The target is the molybdopterin synthase sulfur carrier subunit from a Gemmatimonadota bacterium.

Target sequence: MSNRSSVTVVVPSSLRELTGGRTRLQLQARSVEEVLAQIRESEPLLAGRLFADGGEVRGFINVFVDGTEIRHLEPACRELRSGAVVTIVPSVAGG

Starting antibody Fv, with heavy (HC) and light (LC) chains each numbered sequentially: VH: QVHLEESGGGLVKPGGSLRLSCVASGFTFSKYRMSWIRQAPGKGLEWLSYINQYSRSTSNADSMKGRFTISRDNARSSLYLQVHSLRVEDTAVYYCARPLEVDDDIESALGHWGQGTLVTVSS VL: QSALTQPPSASGTPGQRVTISCSGSSSNIGLDDVHWYQQLPGTAPKLLIYSDNKRPSGVPDRFSGSRSGTSASLAISGLRSEDEADYYCAASDLIKAIYVFGTGTKVTVL

Structure prediction before any mutation:
């Protein structure tokens, strides 16, 4: 049985209005994919900023796990341990 | 009455090791991220590392690389910094600090500090 | 090693307004809140301003803060002799996942 891990999602202060003022969200999740699914379900305003209509993360949004951007991780390497930090950062370059 | 008390500092020769401790009281220690910060004499503040409530540290200042280890014991409300291979430039007052609150907006604001413990590295 | 840039010193006479700038980057001040710390001589730092412009209980309203773009500012109105201290800005760097202090500003009351 795979237990969910305690994960902190860090949201930049520029996006805090989309989460009711929170810059840190505490979640229980087994993977980055599960974190993203939970955000889609529980944070509709933030989700609108993060996800395109097809459900993929928008190209100008960077998602990091413990400092490594998820686009550089193999899907099987996206499992999370308790204390993992998932950081959501809009691209400064505008893209 | 949030209280943080550092100990374990002292005079040590280059190449030596120390374990710094920070004992917490007046709050539920296991709910808070904790940080170590140091300040060399006459210099500014340098953040070293934090450790989250799950005893995991996901980042460290470059100055810690390979020589310092942060840990915690939630049952004893204690935070630790193990320092190895000490150099003269590690001479500093070492502070532990706790965020102002657990709320997302102010978790990074270090609202409570200990009074520090002095580490002097001298040959 | 990154640090937020502050002027090394600032000064004023009693009653004057002193401001301290804090310059960062798009990955720290550009993305996250700025906090300010006061360190009186011989003491531990104390949180003075958090979340850009909020004061903890017990901090007088003559201290105020602001953030714009990648910079922040602390203002001390009605300068008093007890304000003579070192002041540090700080912010998280969300890309590097580290906490960064400014270089520090010594405020002198003339």
């Amino acid at each position: 049985m795979s237990n969910r891990s305690s994960v902190t999602v860090v949201v930049p202060s520029s996006l805090r209005e989309l989460t009711g003022g929170r810059t840190r969200l505490q979640l229980q999740a087994r993977s980055v994919e599960e974190v993203l699914a939970q955000i889609r379900e529980s944070e509709p305003l933030l989700a609108g900023r993060l996800f395109a209509d097809g459900g993929e993360v928008r190209g100008f949004i960077n998602v990091f796990v413990d400092g490594t951007e998820i686009r550089h991780l193999e899907p099987a390497c996206r499992e999370l341990r308790s204390g993992a930090v998932v950081t959501i950062v809009p691209s400064v370059a505008g893209g | 009455q949030v209280h943080l008390e550092e100990s374990g500092g002292g005079l040590v020769k280059p190449g030596g090791s120390l374990r710094l401790s920070c004992v917490a009281s007046g709050f539920t220690f296991s709910k808070y991220r904790m940080s170590w910060i140091r300040q060399a004499p006459g210099k500014g503040l340098e953040w070293l590392s934090y450790i989250n409530q799950y005893s995991r540290s996901t980042s460290n200042a470059d100055s810690m690389k390979g020589r310092f280890t942060i840990s915690r014991d939630n049952a004893r409300s204690s935070l630790y910094l193990q320092v190895h291979s000490l150099r003269v430039e590690d001479t500093a007052v070492y502070y532990c600090a706790r965020p102002l609150e657990v709320d997302d907006d102010i978790e990074s604001a270090l609202g409570h500090w200990g009074q520090g413990t002095l580490v002097t590295v001298s040959s | 090693q990154s640090a937020l840039t502050q002027p090394p010193s600032a000064s004023g006479t009693p009653g004057q307004r002193v401001t301290i700038s804090c310059s960062g980057s798009s990955s720290n001040i550009g993305l996250d809140d700025v906090h300010w710390y006061q360190q009186l001589p011989g003491t531990a730092p104390k949180l003075l301003i958090y979340s850009d412009n909020k004061r903890p209980s017990g901090v007088p309203d003559r201290f105020s803060g602001s953030r714009s773009g990648t910079s922040a500012s602390l203002a001390i109105s009605g300068l008093r002799s007890e304000d003579e201290a070192d002041y540090y800005c700080a912010a998280s760097d969300l890309i590097k996942a580290i906490y960064v202090f400014g270089t520090g500003t010594k405020v002198t009351v003339l």

All structures and binding outcomes here are computed rather than measured.

Relative to the starting template, HC Ile106 to Glu is predicted to bind about the same. Neither side chain at this CDR-H3 position makes lasting contact with the target, so the change is set aside.

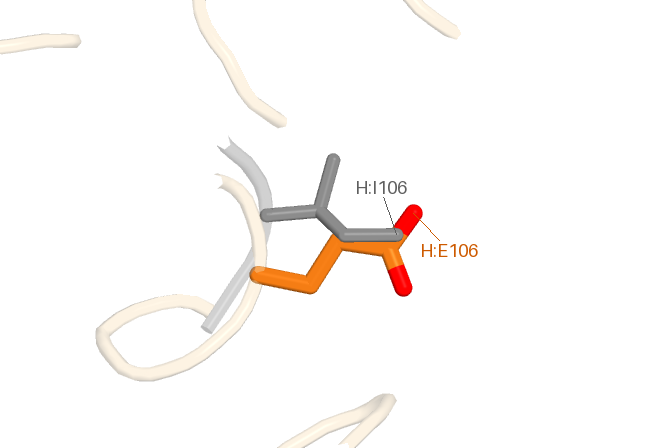
HC Ile106 to Glu, with no target residue near enough to draw; close-ups show old side chains in gray, new ones in orange and target residues in blue. Dashes in these pictures mark polar contacts in a single prediction; a bond that most other predictions lack is treated as absent in the text.

For HC Asn52 to His with HC Asp105 to Met, predicted binding drops sharply. In the template, HC Asn52 in CDR-H2 hydrogen-bonds to the backbone of target Gly83, and HC Asp105 in CDR-H3 grazes target Gly21, Arg22 and Thr23. The candidate cannot be placed reliably, leaving the cause unclear.

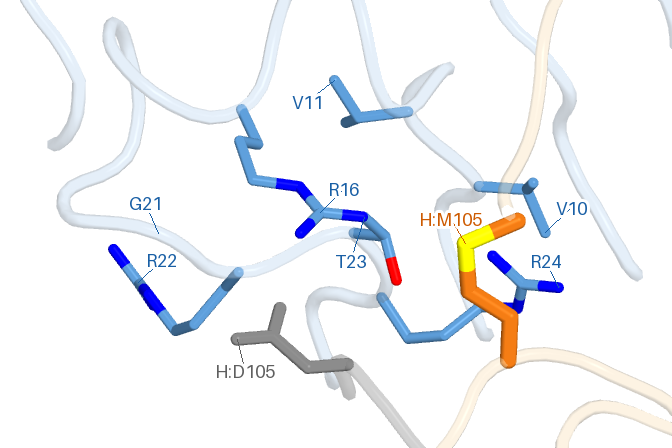
HC Asp105 to Met, laid onto the template's pose, near target Arg16, Gly21, Arg22, Thr23 and Arg24.

With LC Leu31 to Tyr and LC Ile95 to Leu, the modelled hold on the target is much weaker. LC Leu31 in CDR-L1 rests on target Pro12 while its backbone hydrogen-bonds to target Ser13. LC Ile95 in CDR-L3 meets target Phe64 and Val89. No dependable pose emerges, perhaps because this hydrophobic patch is sensitive to side-chain shape.

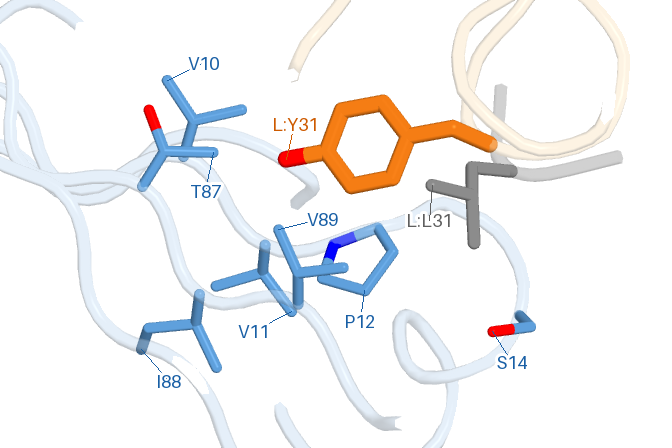
LC Leu31 to Tyr near target Val10, Pro12 and Val89.

The computed call for HC Tyr54 to Trp with HC Glu107 to Ser is a gain. The larger ring in CDR-H2 keeps target Ser6 and Gly83 and adds Ser82. HC Ser107 in CDR-H3 hydrogen-bonds to target Arg24, which the glutamate only brushed. The pose shifts, giving LC Asp32 a salt bridge to target Arg16 and costing HC Asn52 its hydrogen bond. Either change could be responsible, and both enter the template.

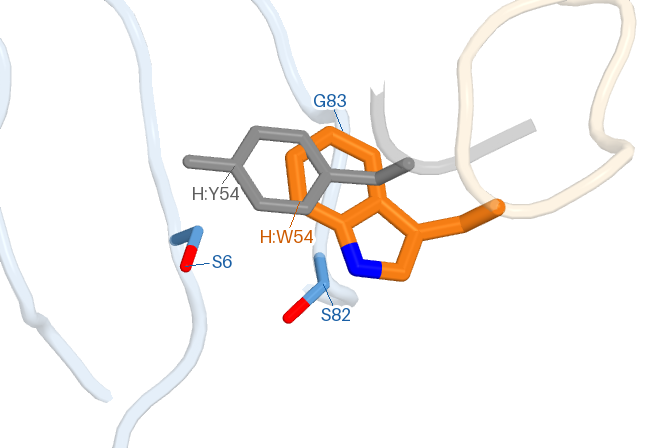
HC Tyr54 to Trp beside target Ser6, Ser82 and Gly83.

It would seem that LC Ala97 to Met leaves predicted affinity about where it was. The alanine in CDR-L3 skims target Asp66 and Gly67, while methionine lies against Asp66 and Val85. The added contact brings no clear benefit, and the template stands.

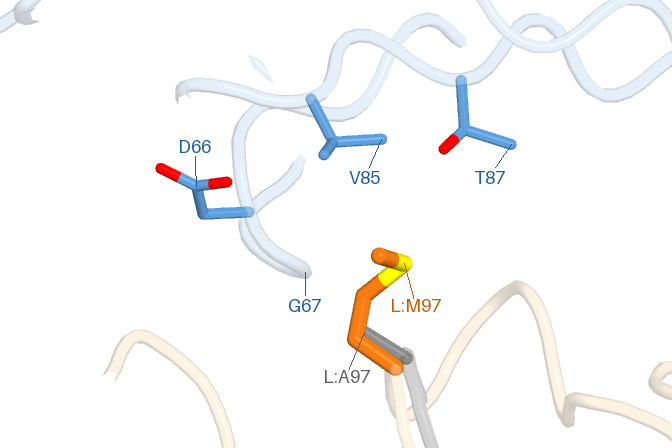
LC Ala97 to Met near target Asp66, Gly67, Val85 and Thr87.

Built into the template, HC Trp54 to Thr, HC Asp105 to Trp and LC Ile95 to Tyr greatly loosen modelled binding. They remove the ring over target Gly83, the salt bridge that HC Asp105 now makes with target Arg24, and the aliphatic contact with target Phe64 and Val89. Without a trustworthy pose, these effects cannot be separated.

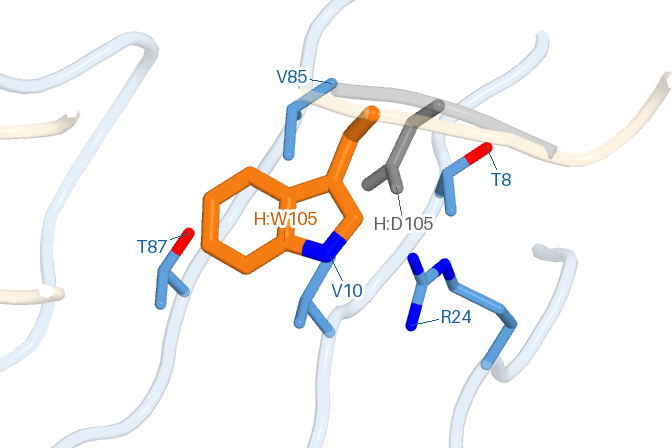
HC Asp105 to Trp near target Val10, Arg24 and Val85.

Compared with the template, HC Arg56 to Leu plus LC Asp33 to Tyr is expected to bind far worse. HC Arg56 in CDR-H2 hydrogen-bonds to the backbone of target Ser82, despite lying against the like-charged target Arg81. LC Asp33 in CDR-L1 pairs with target Arg16. Leucine cannot supply that hydrogen bond, nor tyrosine the charge, and the candidate finds no convincing placement.

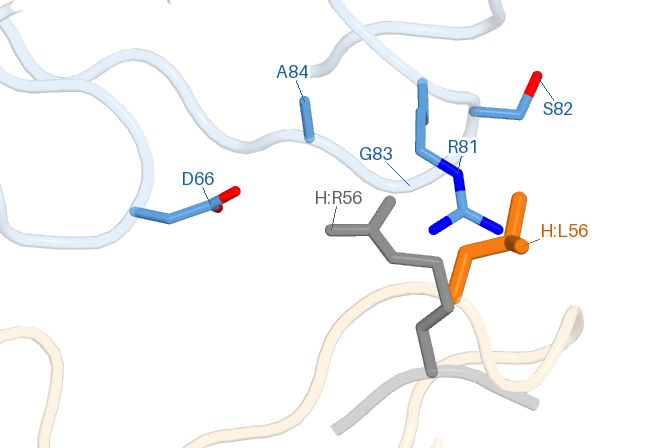
HC Arg56 to Leu, laid onto the template's pose, near target Asp66, Arg81 and Ser82.

For LC Leu31 to Gln with LC Asp33 to Gly, the predicted effect is a large decrease in binding. A polar side chain replaces the leucine against target Pro12 and Val89, and glycine gives up the salt bridge to target Arg16. The pose is again uncertain. The acid at LC 33 may matter, though both of its replacements come with another change.

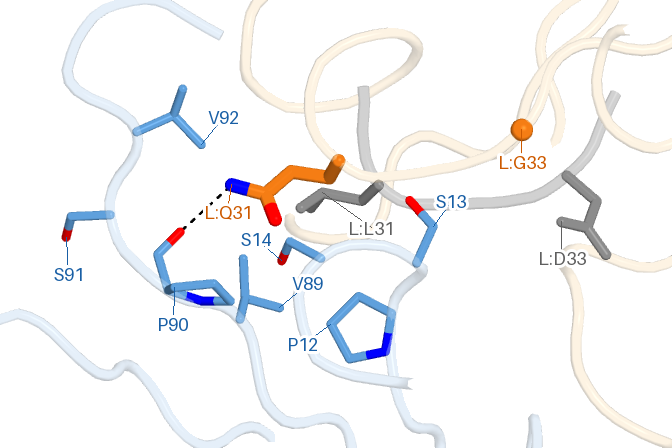
LC Leu31 to Gln and LC Asp33 to Gly near target Pro12, Ser13 and Val89.

In the candidate with HC Trp54 to Gln and HC Ser107 to Gly, the computed grip is much weaker. Glutamine lacks the broad face that covers target Ser6, Ser82 and Gly83, and glycine has no hydroxyl for target Arg24. Either loss might explain why no reliable pose is found.

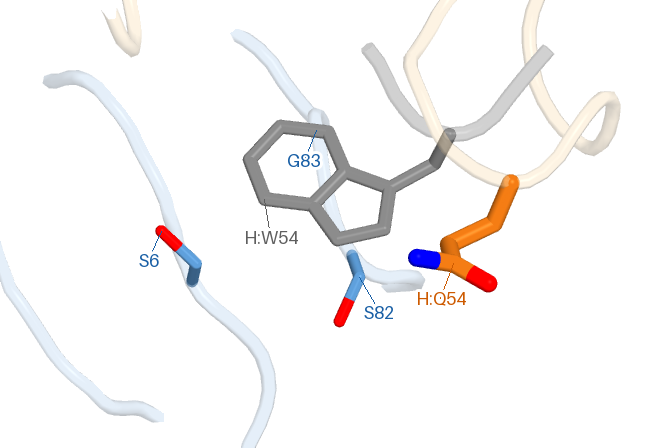
HC Trp54 to Gln beside target Ser6, Ser82 and Gly83.

The binding prediction for HC Thr58 to Asp is a loss. The threonine in CDR-H2 sits against target Asp66, so the change puts one negative charge near another. Repulsion is the likely cause, and the threonine stays.

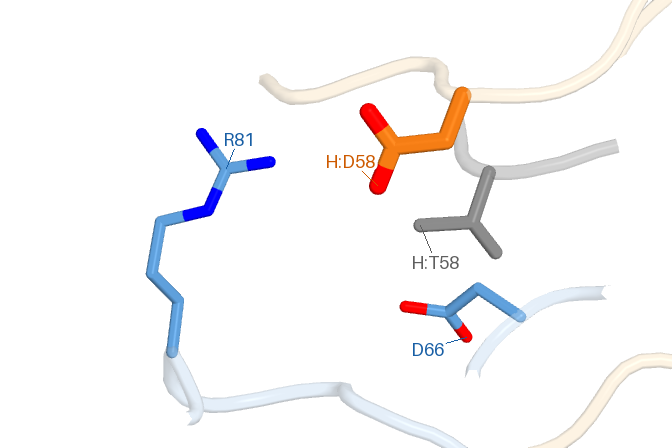
HC Thr58 to Asp near target Asp66 and Arg81.

HC Trp54 to Tyr with HC Ser107 to Asp appears to leave predicted affinity lower. Tyrosine keeps target Ser6 and Ser82 but loses Gly83, and aspartate makes no lasting contact with target Arg24 despite its opposite charge. Links from HC Arg56 to target Ser82, LC Leu31 to target Pro12 and LC Asp32 to target Arg16 also disappear, and HC Arg33 nears the like-charged target Arg24. The tryptophan and serine remain.

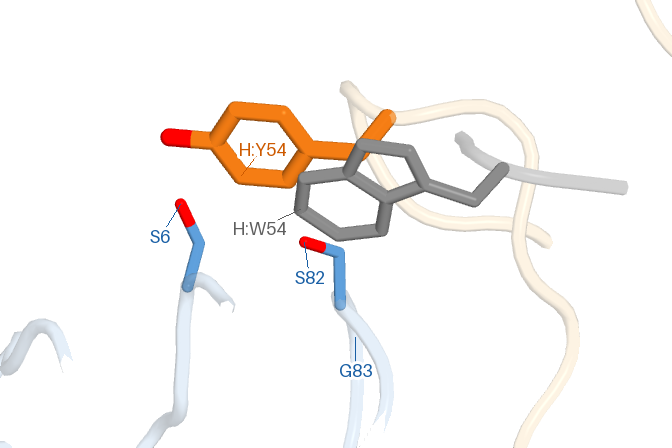
HC Trp54 to Tyr beside target Ser6, Ser82 and Gly83.

Introduced into the template, LC Ser26 to Tyr tightens modelled binding. The serine in CDR-L1 only just reaches target Val92, whereas tyrosine hydrogen-bonds to the backbone of target Pro90. Its greater reach probably accounts for the gain, and it joins the template.

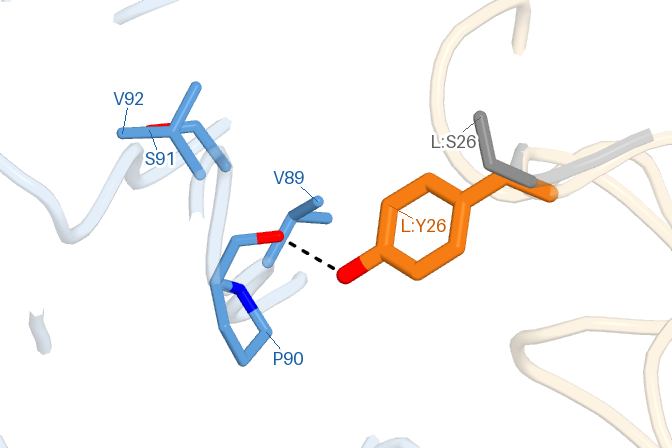
LC Ser26 to Tyr near target Val89, Pro90, Ser91 and Val92.

Against that template, HC Arg56 to Lys, HC Ile106 to Glu and LC Ala97 to Met together are predicted to bind better. The lysine forms a salt bridge with target Asp66, replacing the arginine's contacts with target Arg81 and Ser82. HC Glu106 uses its backbone to hydrogen-bond to target Thr23 and Arg24, and LC Met97 lies against target Asp66 and Val85.

The pose shifts, restoring the bond from HC Asn52 to target Gly83. HC Asp105 trades its salt bridge to target Arg24 for contact with Arg22, HC Thr58 leaves target Asp66, and HC Arg33 approaches target Arg24. The glutamate and methionine were each neutral on earlier templates, which hints at the lysine, but the combination could be what counts. All three are carried forward.

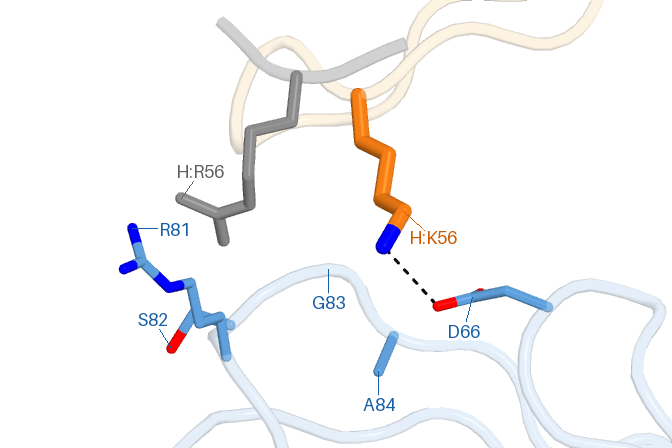
HC Arg56 to Lys near target Asp66, Arg81 and Ser82.

For HC Arg33 to Glu, HC Trp54 to Tyr and HC Leu110 to Phe, computed binding falls steeply. HC Glu33 in CDR-H1 turns a like-charge pairing with target Arg24 into a salt bridge. HC Tyr54 keeps the ring contacts and hydrogen-bonds to target Ser6, while HC 110 in CDR-H3 stays off the target. LC Leu31 also regains target Pro12. However, HC Asp105 loses its contact with target Arg22 and its hydrogen bonds to Thr23, which may outweigh these additions.

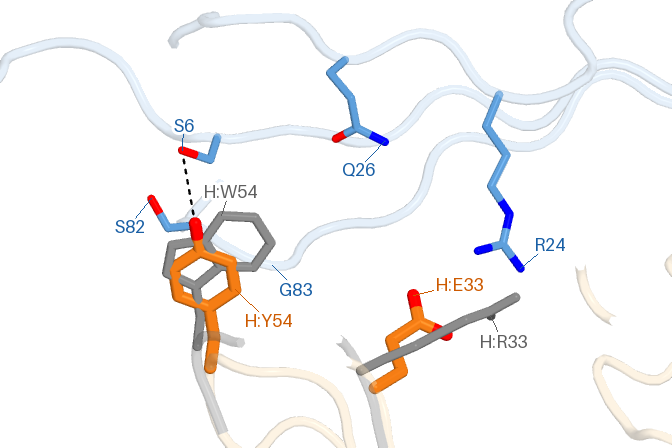
HC Trp54 to Tyr and HC Arg33 to Glu near target Ser6, Arg24, Ser82 and Gly83.

With HC Arg33 to Glu and HC Asp104 to Tyr, the expected hold is weaker. The salt bridge to target Arg24 forms again, and the backbone of HC Tyr104 in CDR-H3 bonds to target Thr23, where the aspartate only grazed Arg22. Yet HC Asp105 loses contact with target Arg22 and hydrogen bonds to the Thr23 side chain and Arg24 backbone. HC Glu33 may unsettle this loop, though it is never tested alone.

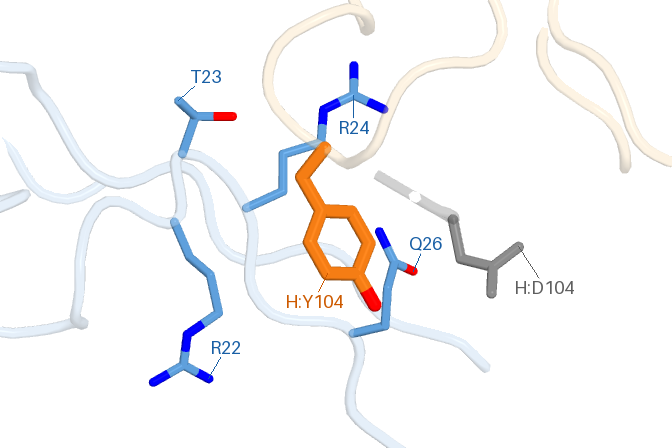
HC Asp104 to Tyr, with the template laid onto the new pose, near target Arg22, Thr23 and Arg24.

The modelled call for LC Tyr26 to Ser with LC Met97 to Arg is a large loss. Serine gives up target Pro90 and Val92, undoing an earlier gain. Arginine bonds to the backbone of target Asp66 and touches Gly67, but leaves the hydrophobic Val85. HC Asp105 also loses its hold on target Thr23, so the cost may be spread across the interface.

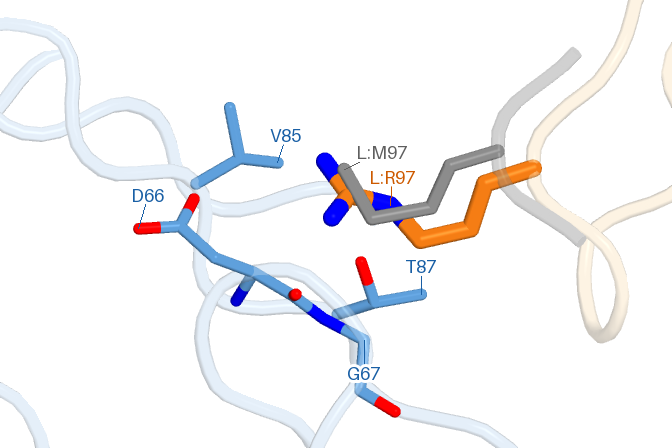
LC Met97 to Arg near target Asp66, Gly67 and Val85.

HC Asp105 to Ser with LC Leu31 to His seems to leave predicted affinity far lower. Histidine keeps the backbone bonds to target Ser13 and the contact with Val89, adding Pro12 and Pro90. Serine loses the aspartate's whole network with target Arg22, Thr23 and Arg24. HC Glu106 also lets go of target Thr23, and LC Asp32 of target Arg16. The contacts point toward the serine, without isolating it.

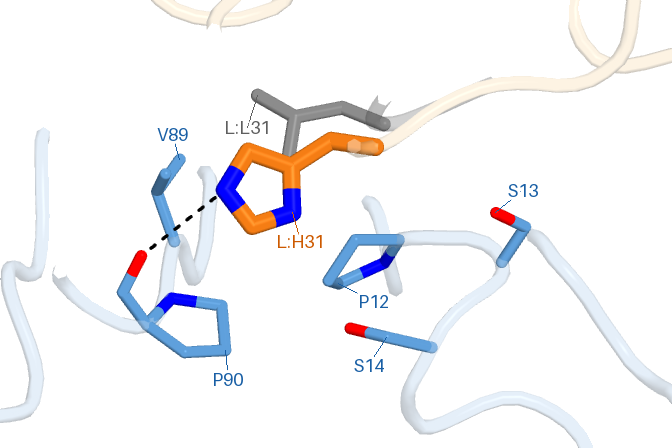
LC Leu31 to His near target Pro12, Ser13, Val89 and Pro90.

The best design carries HC Trp54, Lys56, Glu106 and Ser107 with LC Tyr26 and Met97. It has a confidently modelled interface and is predicted to bind far better than the start.

Final sequence: VH: QVHLEESGGGLVKPGGSLRLSCVASGFTFSKYRMSWIRQAPGKGLEWLSYINQWSKSTSNADSMKGRFTISRDNARSSLYLQVHSLRVEDTAVYYCARPLEVDDDESSALGHWGQGTLVTVSS VL: QSALTQPPSASGTPGQRVTISCSGSYSNIGLDDVHWYQQLPGTAPKLLIYSDNKRPSGVPDRFSGSRSGTSASLAISGLRSEDEADYYCAASDLIKMIYVFGTGTKVTVL

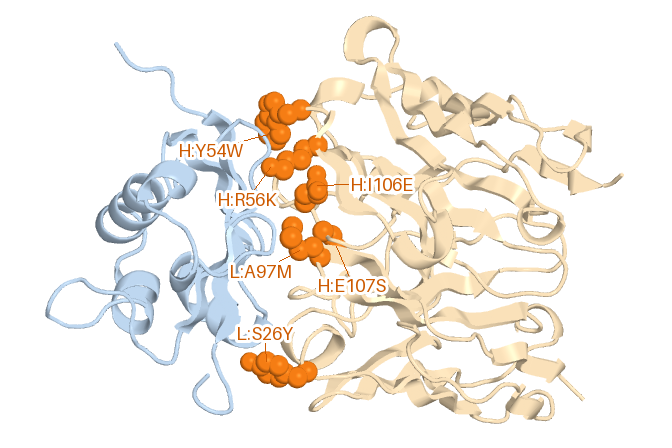
The final complex, with the target pale blue, the binder pale orange and side chains that differ from the start as orange spheres.

On the heavy chain, the predictions favor a broad aromatic ring at HC 54 over target Ser6, Ser82 and Gly83, with HC Asn52 bonding to the Gly83 backbone. They also favor lysine at HC 56 facing target Asp66, a small polar residue at HC 107, and HC Asp105 and the HC 106 backbone hydrogen-bonding along target Thr23 and Arg24.

On the light chain, they favor tyrosine at LC 26 reaching target Pro90 and Val92, and acids at LC 32 and 33 for target Arg16. Aliphatic residues at LC 31, 94 and 95 cover target Val10, Pro12 and Val89, while the LC 31 backbone and framework LC Arg67 bond to target Ser13. Methionine fits at LC 97, though it brings no predicted gain alone.

The predictions argue against an acid at HC 58 beside target Asp66, and against adding salt bridges or contacts at the expense of the HC Asp105 network. Only the effects of LC Tyr26 and HC Asp58 among these gains and losses are isolated; the other preferences are inferred from contacts and combined changes.